Interviewer: The design is a nanobody against a rhodanese-related sulfurtransferase.

The target sequence is: MDGEIGHEELEAILENGTDARVVDIRSPGAYERGHIPGSENVPLQQLVDDIEQFAGAERVVTVCPHGKSSVQAARLIASYEEFSGRAESFGPGLSAWDGPIESGRGEAETAGEGAGAPADEGPDAPF

The starting nanobody is: QVQLQESGGGLVQPGGSLRLSCAASGTDLEDNLLGWYRQAPGKERELVASIFSAGTTGYAESVEGRFTISRDNVKNTLYLQMNSLKPEDTAMYYCRDIDTGSWGQGTQVTVSS

Predicted complex (target, then binder):
Amino acid sequence: MDGEIGHEELEAILENGTDARVVDIRSPGAYERGHIPGSENVPLQQLVDDIEQFAGAERVVTVCPHGKSSVQAARLIASYEEFSGRAESFGPGLSAWDGPIESGRGEAETAGEGAGAPADEGPDAPF
Amino acid sequence: QVQLQESGGGLVQPGGSLRLSCAASGTDLEDNLLGWYRQAPGKERELVASIFSAGTTGYAESVEGRFTISRDNVKNTLYLQMNSLKPEDTAMYYCRDIDTGSWGQGTQVTVSS
């Protein structure tokens, strides 16, 4: 199942969603410069390459700058044959998010994972 | 009503190549998330390749490096180039417009010596 959610529902998930994953599909660099607190960075190319990570997840909400690629990412997750949860996207996108923003590196500071391998909606995406 | 029509399947020897086509009507493929799925006898239908509207592609590990998904927006057609085919690639192959949920009827690919 897929769908779009707005600000109110995303805020509720961040406060109360113990089994929900909020997945920011932007590049690691974009994530480090500012992201929704509690979200995890799964750049779009990594998401499509490792879709099986979502098997068994009960709820996934995808986020991108404008809501377009995150809708398709949510739909791809929902179409994955071993996924039976809810896959949704934050329709307004990060450009319209006016809630809290956190900066900083996640586990990307481990050696060798230079941030900068872009997984974005642009023309330089792998394909 | 969206209609998807696959073609290009057939019998091929191991190591050979096939190119599947999926012609669409009732929708423009350009803006949609598209995929190829396959179903081998006795197995579940599995996603083989996907292509986002912005061009990002993904592949099942079993086909990565051998298969290439592409789209021709002028012809409104989705393609799957299949190289270095193996007997385990034998399956019914389906194209899907994942944004609309529409499926094609399928085309059989059989890899056998």
């Amino acid at each position: 199942m897929d769908g779009e959610i707005g600000h109110e529902e995303l805020e509720a998930i961040l406060e109360n969603g113990t089994d929900a994953r909020v997945v920011d599909i932007r590049s690691p660099g974009a994530y480090e410069r500012g992201h929704i607190p509690g979200s995890e960075n799964v750049p779009l190319q990594q998401l499509v390459d490792d879709i099986e990570q979502f098997a068994g997840a009960e709820r996934v909400v995808t986020v991108c700058p404008h809501g377009k690629s995150s809708v398709q990412a949510a739909r791809l997750i929902a179409s994955y044959e071993e996924f039976s949860g809810r896959a949704e996207s934050f329709g307004p996108g990060l450009s319209a998010w006016d809630g809290p923003i956190e900066s900083g590196r996640g586990e990307a500071e481990t050696a060798g994972e230079g941030a900068g391998a872009p997984a974005d909606e642009g023309p330089d995406a792998p394909f | 009503q969206v209609q998807l029509q696959e073609s290009g399947g057939g019998l091929v020897q191991p190591g050979g190549s096939l190119r599947l086509s999926c012609a669409a009507s009732g929708t423009d493929l350009e803006d949609n998330l598209l995929g190829w799925y396959r179903q081998a006898p006795g197995k579940e239908r599995e996603l083989v390749a996907s292509i986002f509207s912005a061009g990002t592609t993904g592949y099942a590990e079993s086909v990565e490096g051998r298969f290439t998904i592409s789209r021709d927006n002028v012809k409104n057609t989705l393609y799957l180039q299949m190289n270095s085919l193996k007997p385990e690639d034998t399956a019914m192959y389906y194209c899907r417009d994942i944004d609309t949920g529409s499926w094609g009827q399928g085309t059989q690919v059989t890899v056998s010596s």

How does it sit?

Designer: Every structure and binding effect here is computed rather than measured. Numbering runs sequentially along each chain, not by an antibody scheme. The nanobody lies across a helical surface, with its Phe52 in CDR2 against the target's Leu44, Val48, Gln72, Ala73 and Leu76. Its Leu33 in CDR1 rests on target Gln72, Arg75 and Leu76. Binder Asp31, Ser53 and Asp99 hydrogen-bond to Gln72, and Asp99, in CDR3, also forms a salt bridge with Arg75.

Interviewer: Does L33I/I51D/D99K weaken binding?

Designer: Yes, severely, in the prediction. No reliable pose emerges. Lysine puts a positive charge where Asp99 pairs with target Arg75, isoleucine reshapes the neighbouring contact, and position 51, away from the target, gains a charge. Their effects can't be separated.

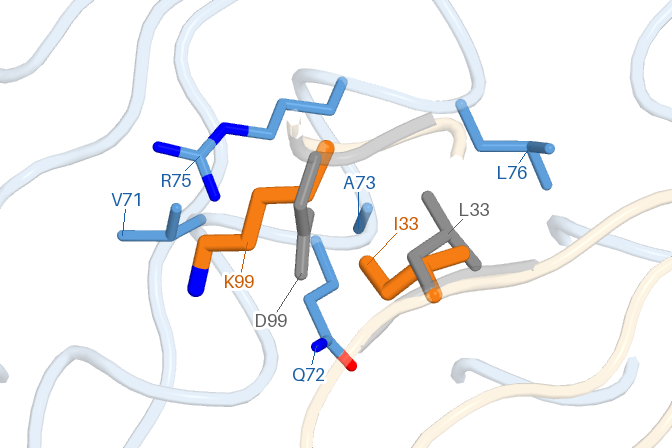
L33I and D99K on the earlier pose near target Gln72, Arg75 and Leu76, with old side chains gray, new ones orange and target residues blue. Dashes in these pictures mark polar contacts in a single prediction; a bond that most other predictions lack is treated as absent in the text.

Interviewer: What does D31S/A54T/T57S do to affinity?

Designer: It raises predicted affinity, and this becomes the best design so far. Binder positions 31 and 57 keep their backbone hydrogen bonds to target Gln72 and Gln45, while 54 still has no steady partner. Small contacts come and go elsewhere, but none clearly explains the gain.

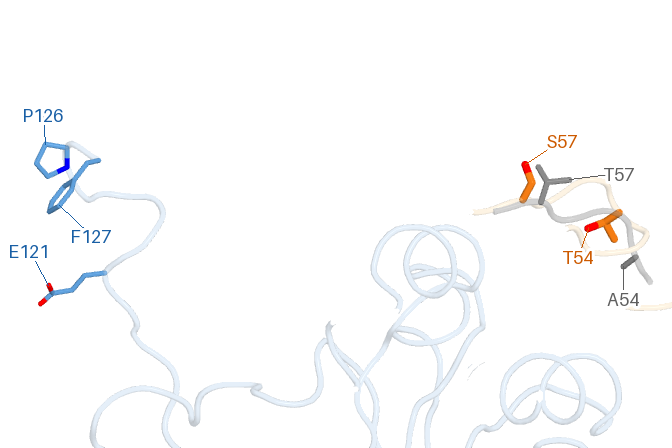
T57S and A54T with target Glu121, Pro126 and Phe127.

Interviewer: Is Y59T/R96N/D99S a favourable change?

Designer: No, it is predicted to be very unfavourable, with no dependable docking. Binder Tyr59 only grazes target Val48, but Arg96 hydrogen-bonds to Ser79 and Asp99 pairs with Arg75. Giving up those polar links together may be the cost.

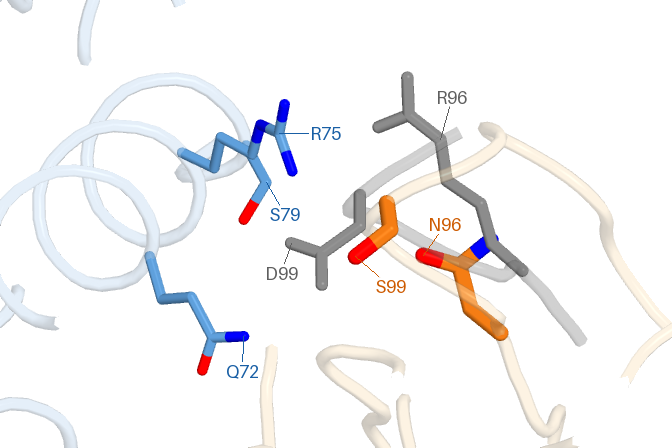
D99S and R96N with target Gln72, Arg75 and Ser79.

Interviewer: Would F52I make a stronger or a weaker candidate?

Designer: Weaker, the model suggests. Isoleucine keeps the contacts with target Leu44 and Gln72 but loses Val48 and Leu76, and binder Tyr37 loses its hydrogen bond to target Ser79. The smaller side chain probably leaves the hydrophobic patch poorly covered.

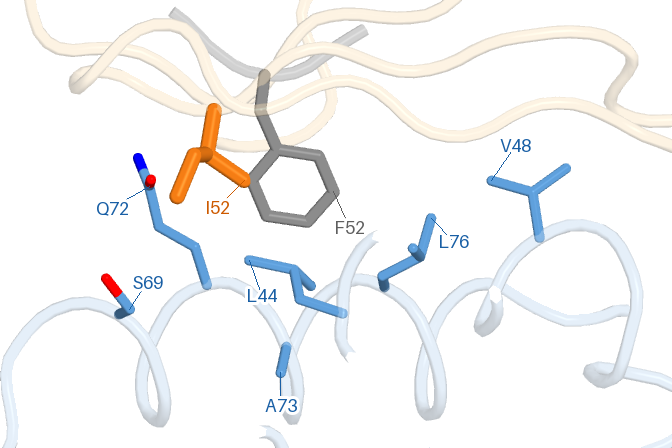
F52I with target Leu44, Val48, Gln72 and Leu76.

Interviewer: Is the G58K variant a stronger binder than the best design so far?

Designer: No, it is predicted to be much weaker, and its placement is uncertain. Gly58 in CDR2 just brushes target Val48, so lysine may be bringing a charge onto a nonpolar surface.

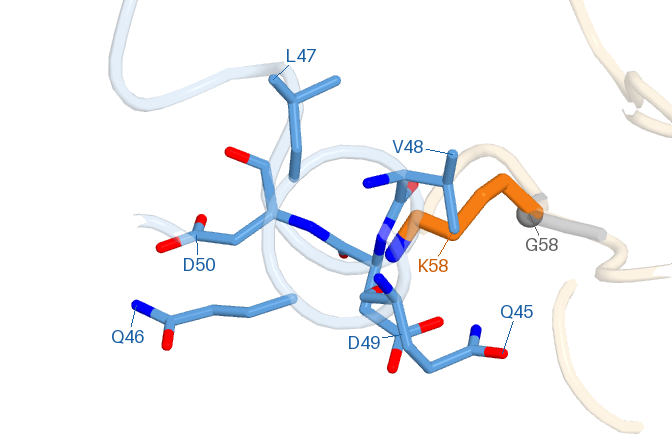
G58K on the earlier pose near target Gln45, Val48 and Asp49.

Interviewer: Does F52P make a better or a worse binder?

Designer: A far worse one by prediction, without a credible pose. Proline removes the ring lying on target Leu44, Val48 and Leu76, and its constrained backbone may also distort CDR2.

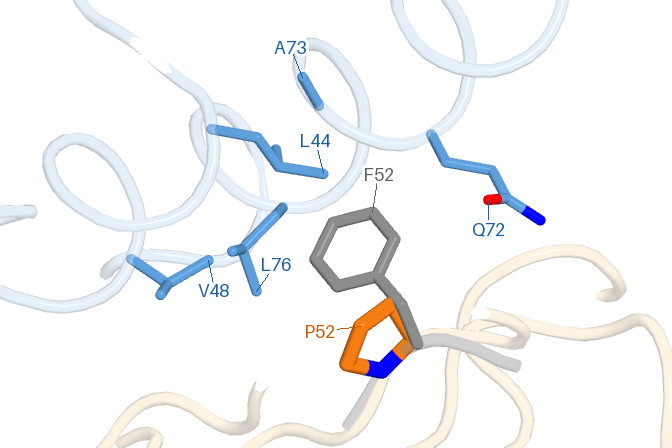
F52P on the earlier pose near target Leu44, Val48 and Leu76.

Interviewer: Does N32R/F52H/G58S weaken binding?

Designer: Yes, greatly, according to the model, which can't place it reliably. Binder Asn32 and Gly58 make only glancing contacts. A polar histidine in place of Phe52 on the hydrophobic patch is a plausible cause, though it isn't isolated here.

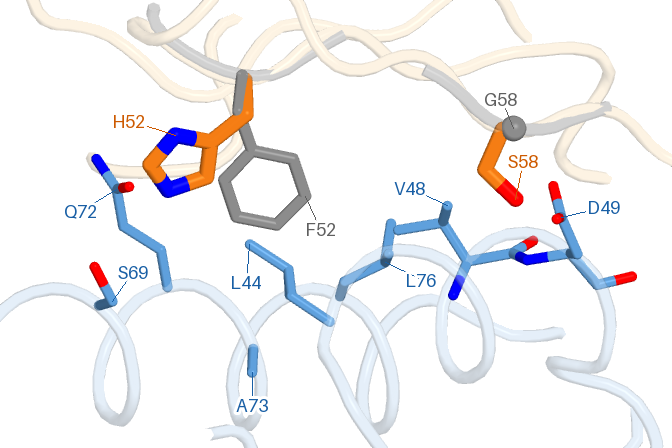
F52H and G58S on the earlier pose near target Leu44, Val48 and Leu76.

Interviewer: What does D99I do to affinity?

Designer: It sharply reduces expected affinity, leaving no convincing pose. Isoleucine can form neither the salt bridge to target Arg75 nor the side-chain hydrogen bond to Gln72. As a lone substitution, it is direct evidence that the aspartate matters.

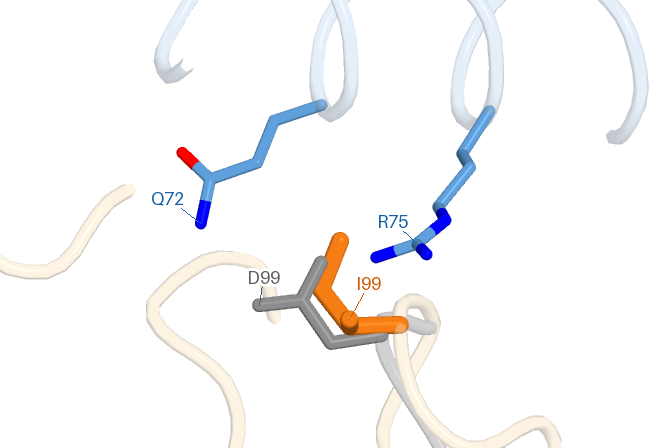
D99I on the earlier pose near target Gln72 and Arg75.

Interviewer: Is S31V/L33V/D99R favourable?

Designer: No, it is computed to be highly unfavourable, and no trustworthy complex forms. Arginine at binder position 99 would face the target's own Arg75, while valine shortens the reach of position 33 toward Leu76. Either could contribute, as could the change at 31, whose bond to target Gln72 uses the backbone.

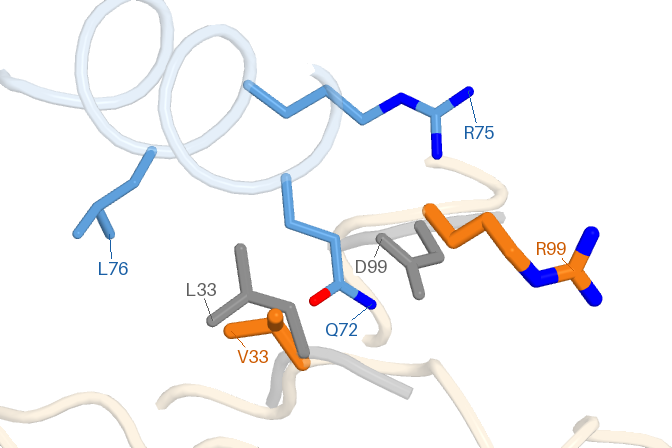
D99R and L33V on the earlier pose near target Gln72, Arg75 and Leu76.

Interviewer: Would S31D/T54S/S57T be a stronger or a weaker candidate?

Designer: Weaker, it seems from the prediction. It restores the starting residues at 31 and 57, with their backbone bonds unchanged, and 54 still lacks a steady contact. Binder Ser53 gains hydrogen bonds to target Gln72, while binder Leu47 loses one to target Glu81. That trade doesn't clearly account for the drop.

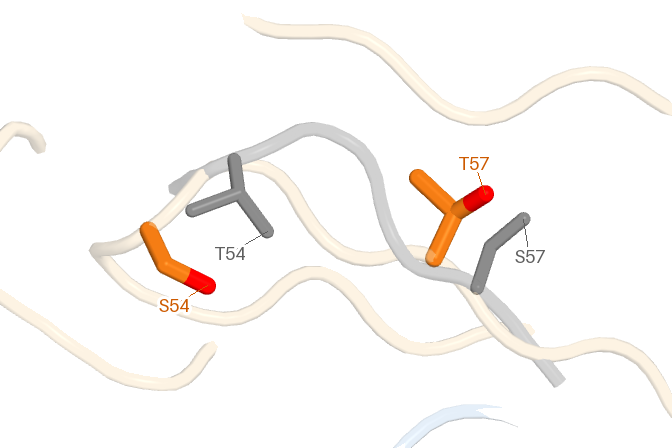
S57T and T54S, with no target residue close enough to draw.

Interviewer: Is the G58M variant stronger than the best design so far?

Designer: No, it is predicted to be about equivalent, so it isn't kept. Methionine reaches target Leu44 and Leu76, but the pose shifts, and binder Ser31 and Tyr37 lose their hydrogen bonds. A long side chain can fit, then, which suggests that lysine's problem is its charge.

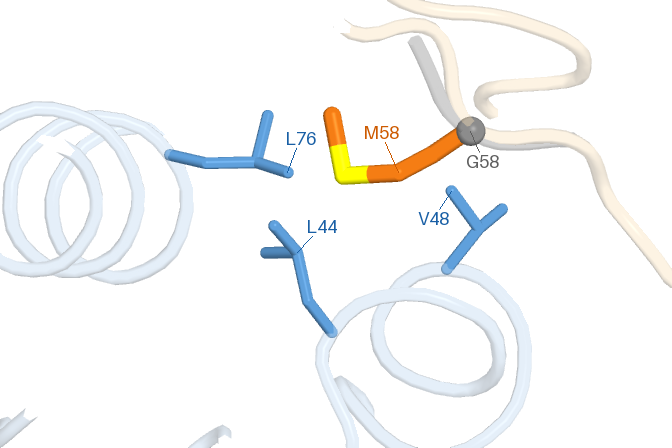
G58M with target Leu44, Val48 and Leu76, the old binder laid onto the new pose.

Interviewer: Does S50F make a better or a worse binder?

Designer: A much better one in the model, and it becomes the best design so far. Ser50 in CDR2 hardly reaches target Leu76, whereas phenylalanine presses against Leu44, Val48 and Leu76. Binder Leu47 also settles on that patch, and Phe52 now lies toward target Ser69 and Ala73. Burying this nonpolar surface apparently outweighs the hydrogen bonds lost by binder Ser31 and Tyr37.

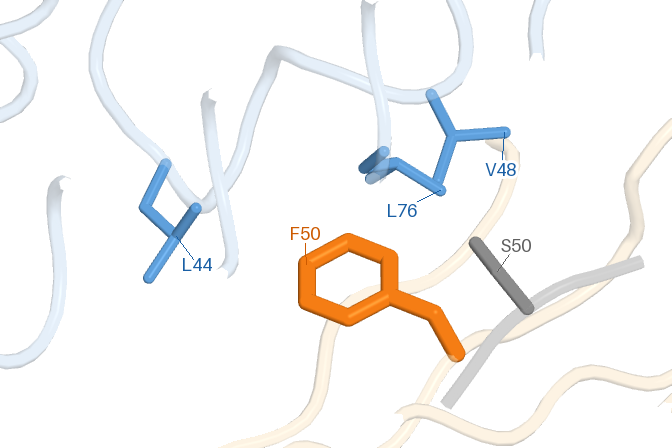
S50F with target Leu44, Val48 and Leu76.

Interviewer: Does S31E/S53K/Y59F weaken binding?

Designer: Yes, the predicted loss is large, with no settled pose. Binder Ser31 and Tyr59 contact the target only lightly, but Ser53 hydrogen-bonds to target Gln72. A long, charged lysine might disrupt that close fit, though the blame could be shared.

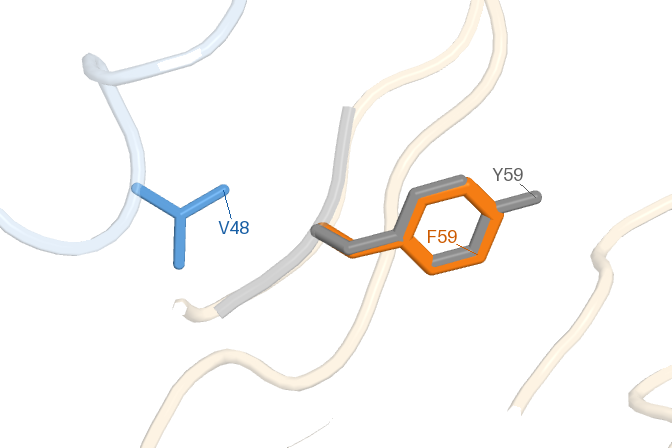
Y59F on the earlier pose near target Val48.

Interviewer: What does S31P/F52I/S53D do to affinity?

Designer: It greatly lowers computed affinity, and the docking becomes unreliable. Proline constrains CDR1, isoleucine trims the packing at 52, and aspartate replaces the serine hydroxyl beside target Gln72. Any of these could contribute.

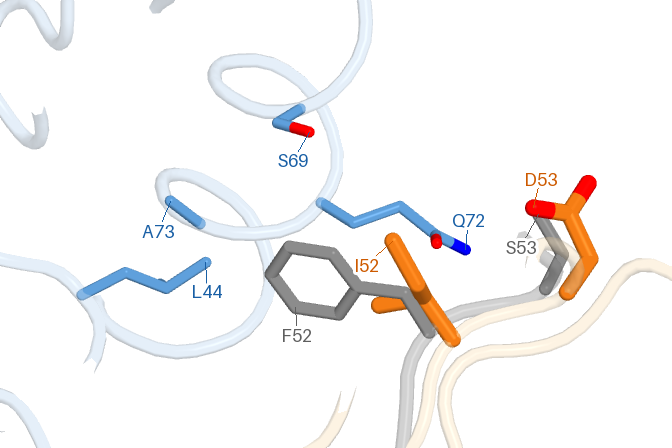
F52I and S53D on the earlier pose near target Leu44, Ser69 and Gln72.

Interviewer: Is F52S/Y59D/D99S a favourable change?

Designer: No, it is predicted to be unfavourable. The nanobody takes a different pose, in which its Ser52 skims target Leu76 and Ser79, its Asp59 skims Leu44 and Gln72, and its Ser99 has no steady partner. The ring's packing and the Arg75 salt bridge are both gone, which probably explains the decline.

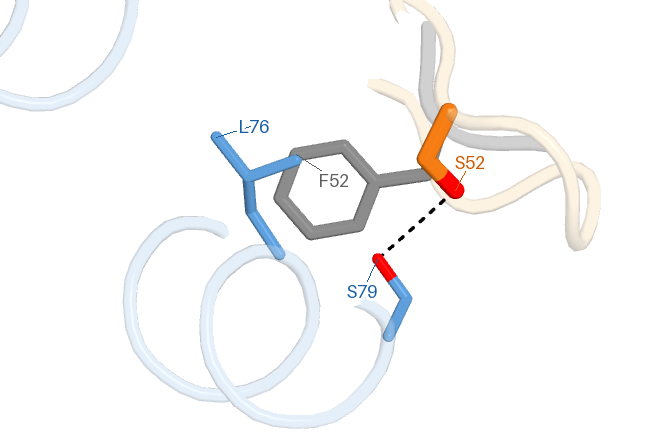
F52S with target Leu76 and Ser79, the old binder laid onto the new pose.

Interviewer: Would L33F/G58L/D99Y be a stronger or a weaker candidate?

Designer: Far weaker, the prediction says, with no clear binding position. Tyrosine gives up the salt bridge to target Arg75, and the bulkier residues at 33 and 58 may crowd the surface around Leu76 and Val48.

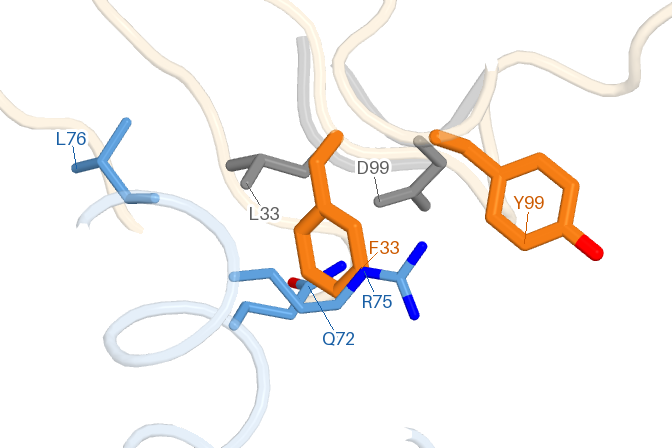
L33F and D99Y on the earlier pose near target Gln72, Arg75 and Leu76.

Interviewer: Is D28K/S31D/F52I stronger than the best design so far?

Designer: Yes, it is predicted to be stronger, and it takes over that role. Binder Asp31 regains the backbone hydrogen bond to target Gln72, Ile52 holds on to Leu44, Ser69 and Gln72, and position 28 still has no steady contact. No single substitution can take the credit. F52I alone hurts in the earlier background, but binder Phe50 now covers target Val48 and Leu76, which may make the ring at 52 dispensable.

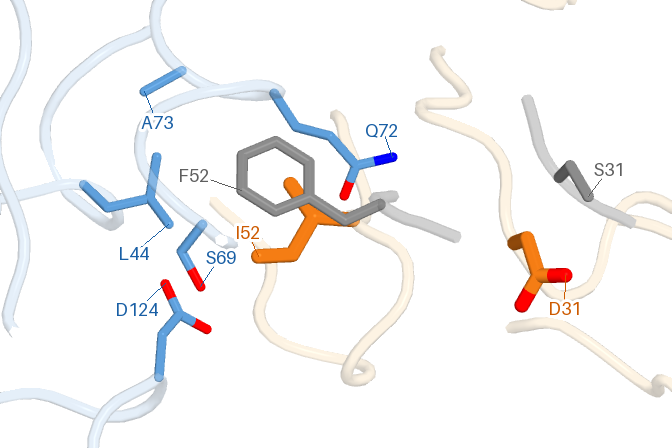
F52I and S31D with target Leu44, Ser69 and Gln72.

Interviewer: Does F50M/I52H/T54Q make a better or a worse binder?

Designer: It is expected to be much worse, and the model finds no firm pose. Methionine replaces the ring on the hydrophobic patch, and histidine adds polarity beside target Leu44. Those look more consequential than changing binder Thr54, which only brushes target Ser69 and Asp124.

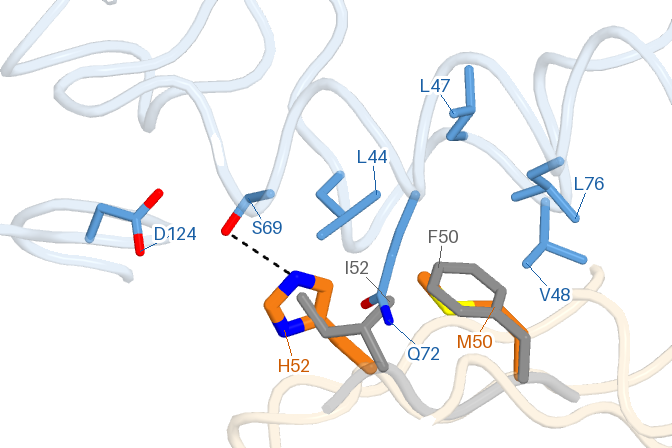
I52H and F50M on the earlier pose near target Leu44, Val48 and Leu76.

Interviewer: Which design is best overall?

Designer: The one carrying D28K/S50F/F52I/A54T/T57S relative to the start, with Asp31 restored. It is predicted to bind far better than the starting design, and its interface is modelled with confidence.

Its sequence is: QVQLQESGGGLVQPGGSLRLSCAASGTKLEDNLLGWYRQAPGKERELVAFIISTGTSGYAESVEGRFTISRDNVKNTLYLQMNSLKPEDTAMYYCRDIDTGSWGQGTQVTVSS

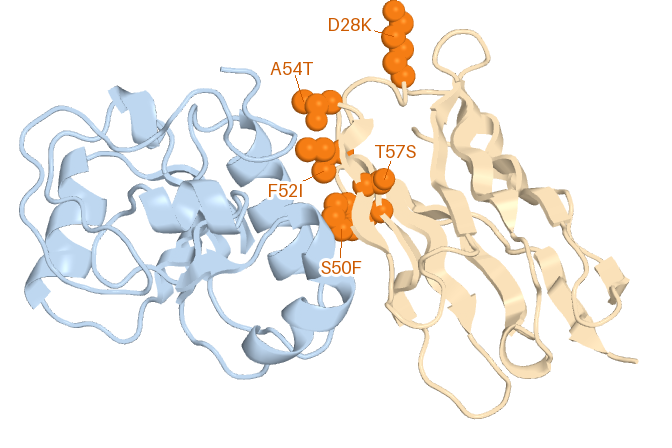
The final complex, with the target pale blue, the binder pale orange and side chains that differ from the start as orange spheres.

Interviewer: What does this target want from a binder?

Designer: The predictions favour hydrophobic cover over the target's Leu44, Val48 and Leu76. Phenylalanine at binder position 50 supplies it, supported by Leu33, Leu47 and a nonpolar residue at 52, where isoleucine serves once Phe50 is present. They also favour aspartate at binder position 99 to pair with target Arg75. Target Gln72 takes hydrogen bonds from a small serine at 53 and from the backbone at 31.

They argue against replacing Asp99, putting proline at 52 or putting lysine at 58. Polar residues at 52 and charged ones at 53 also look risky, although those appear only alongside other substitutions.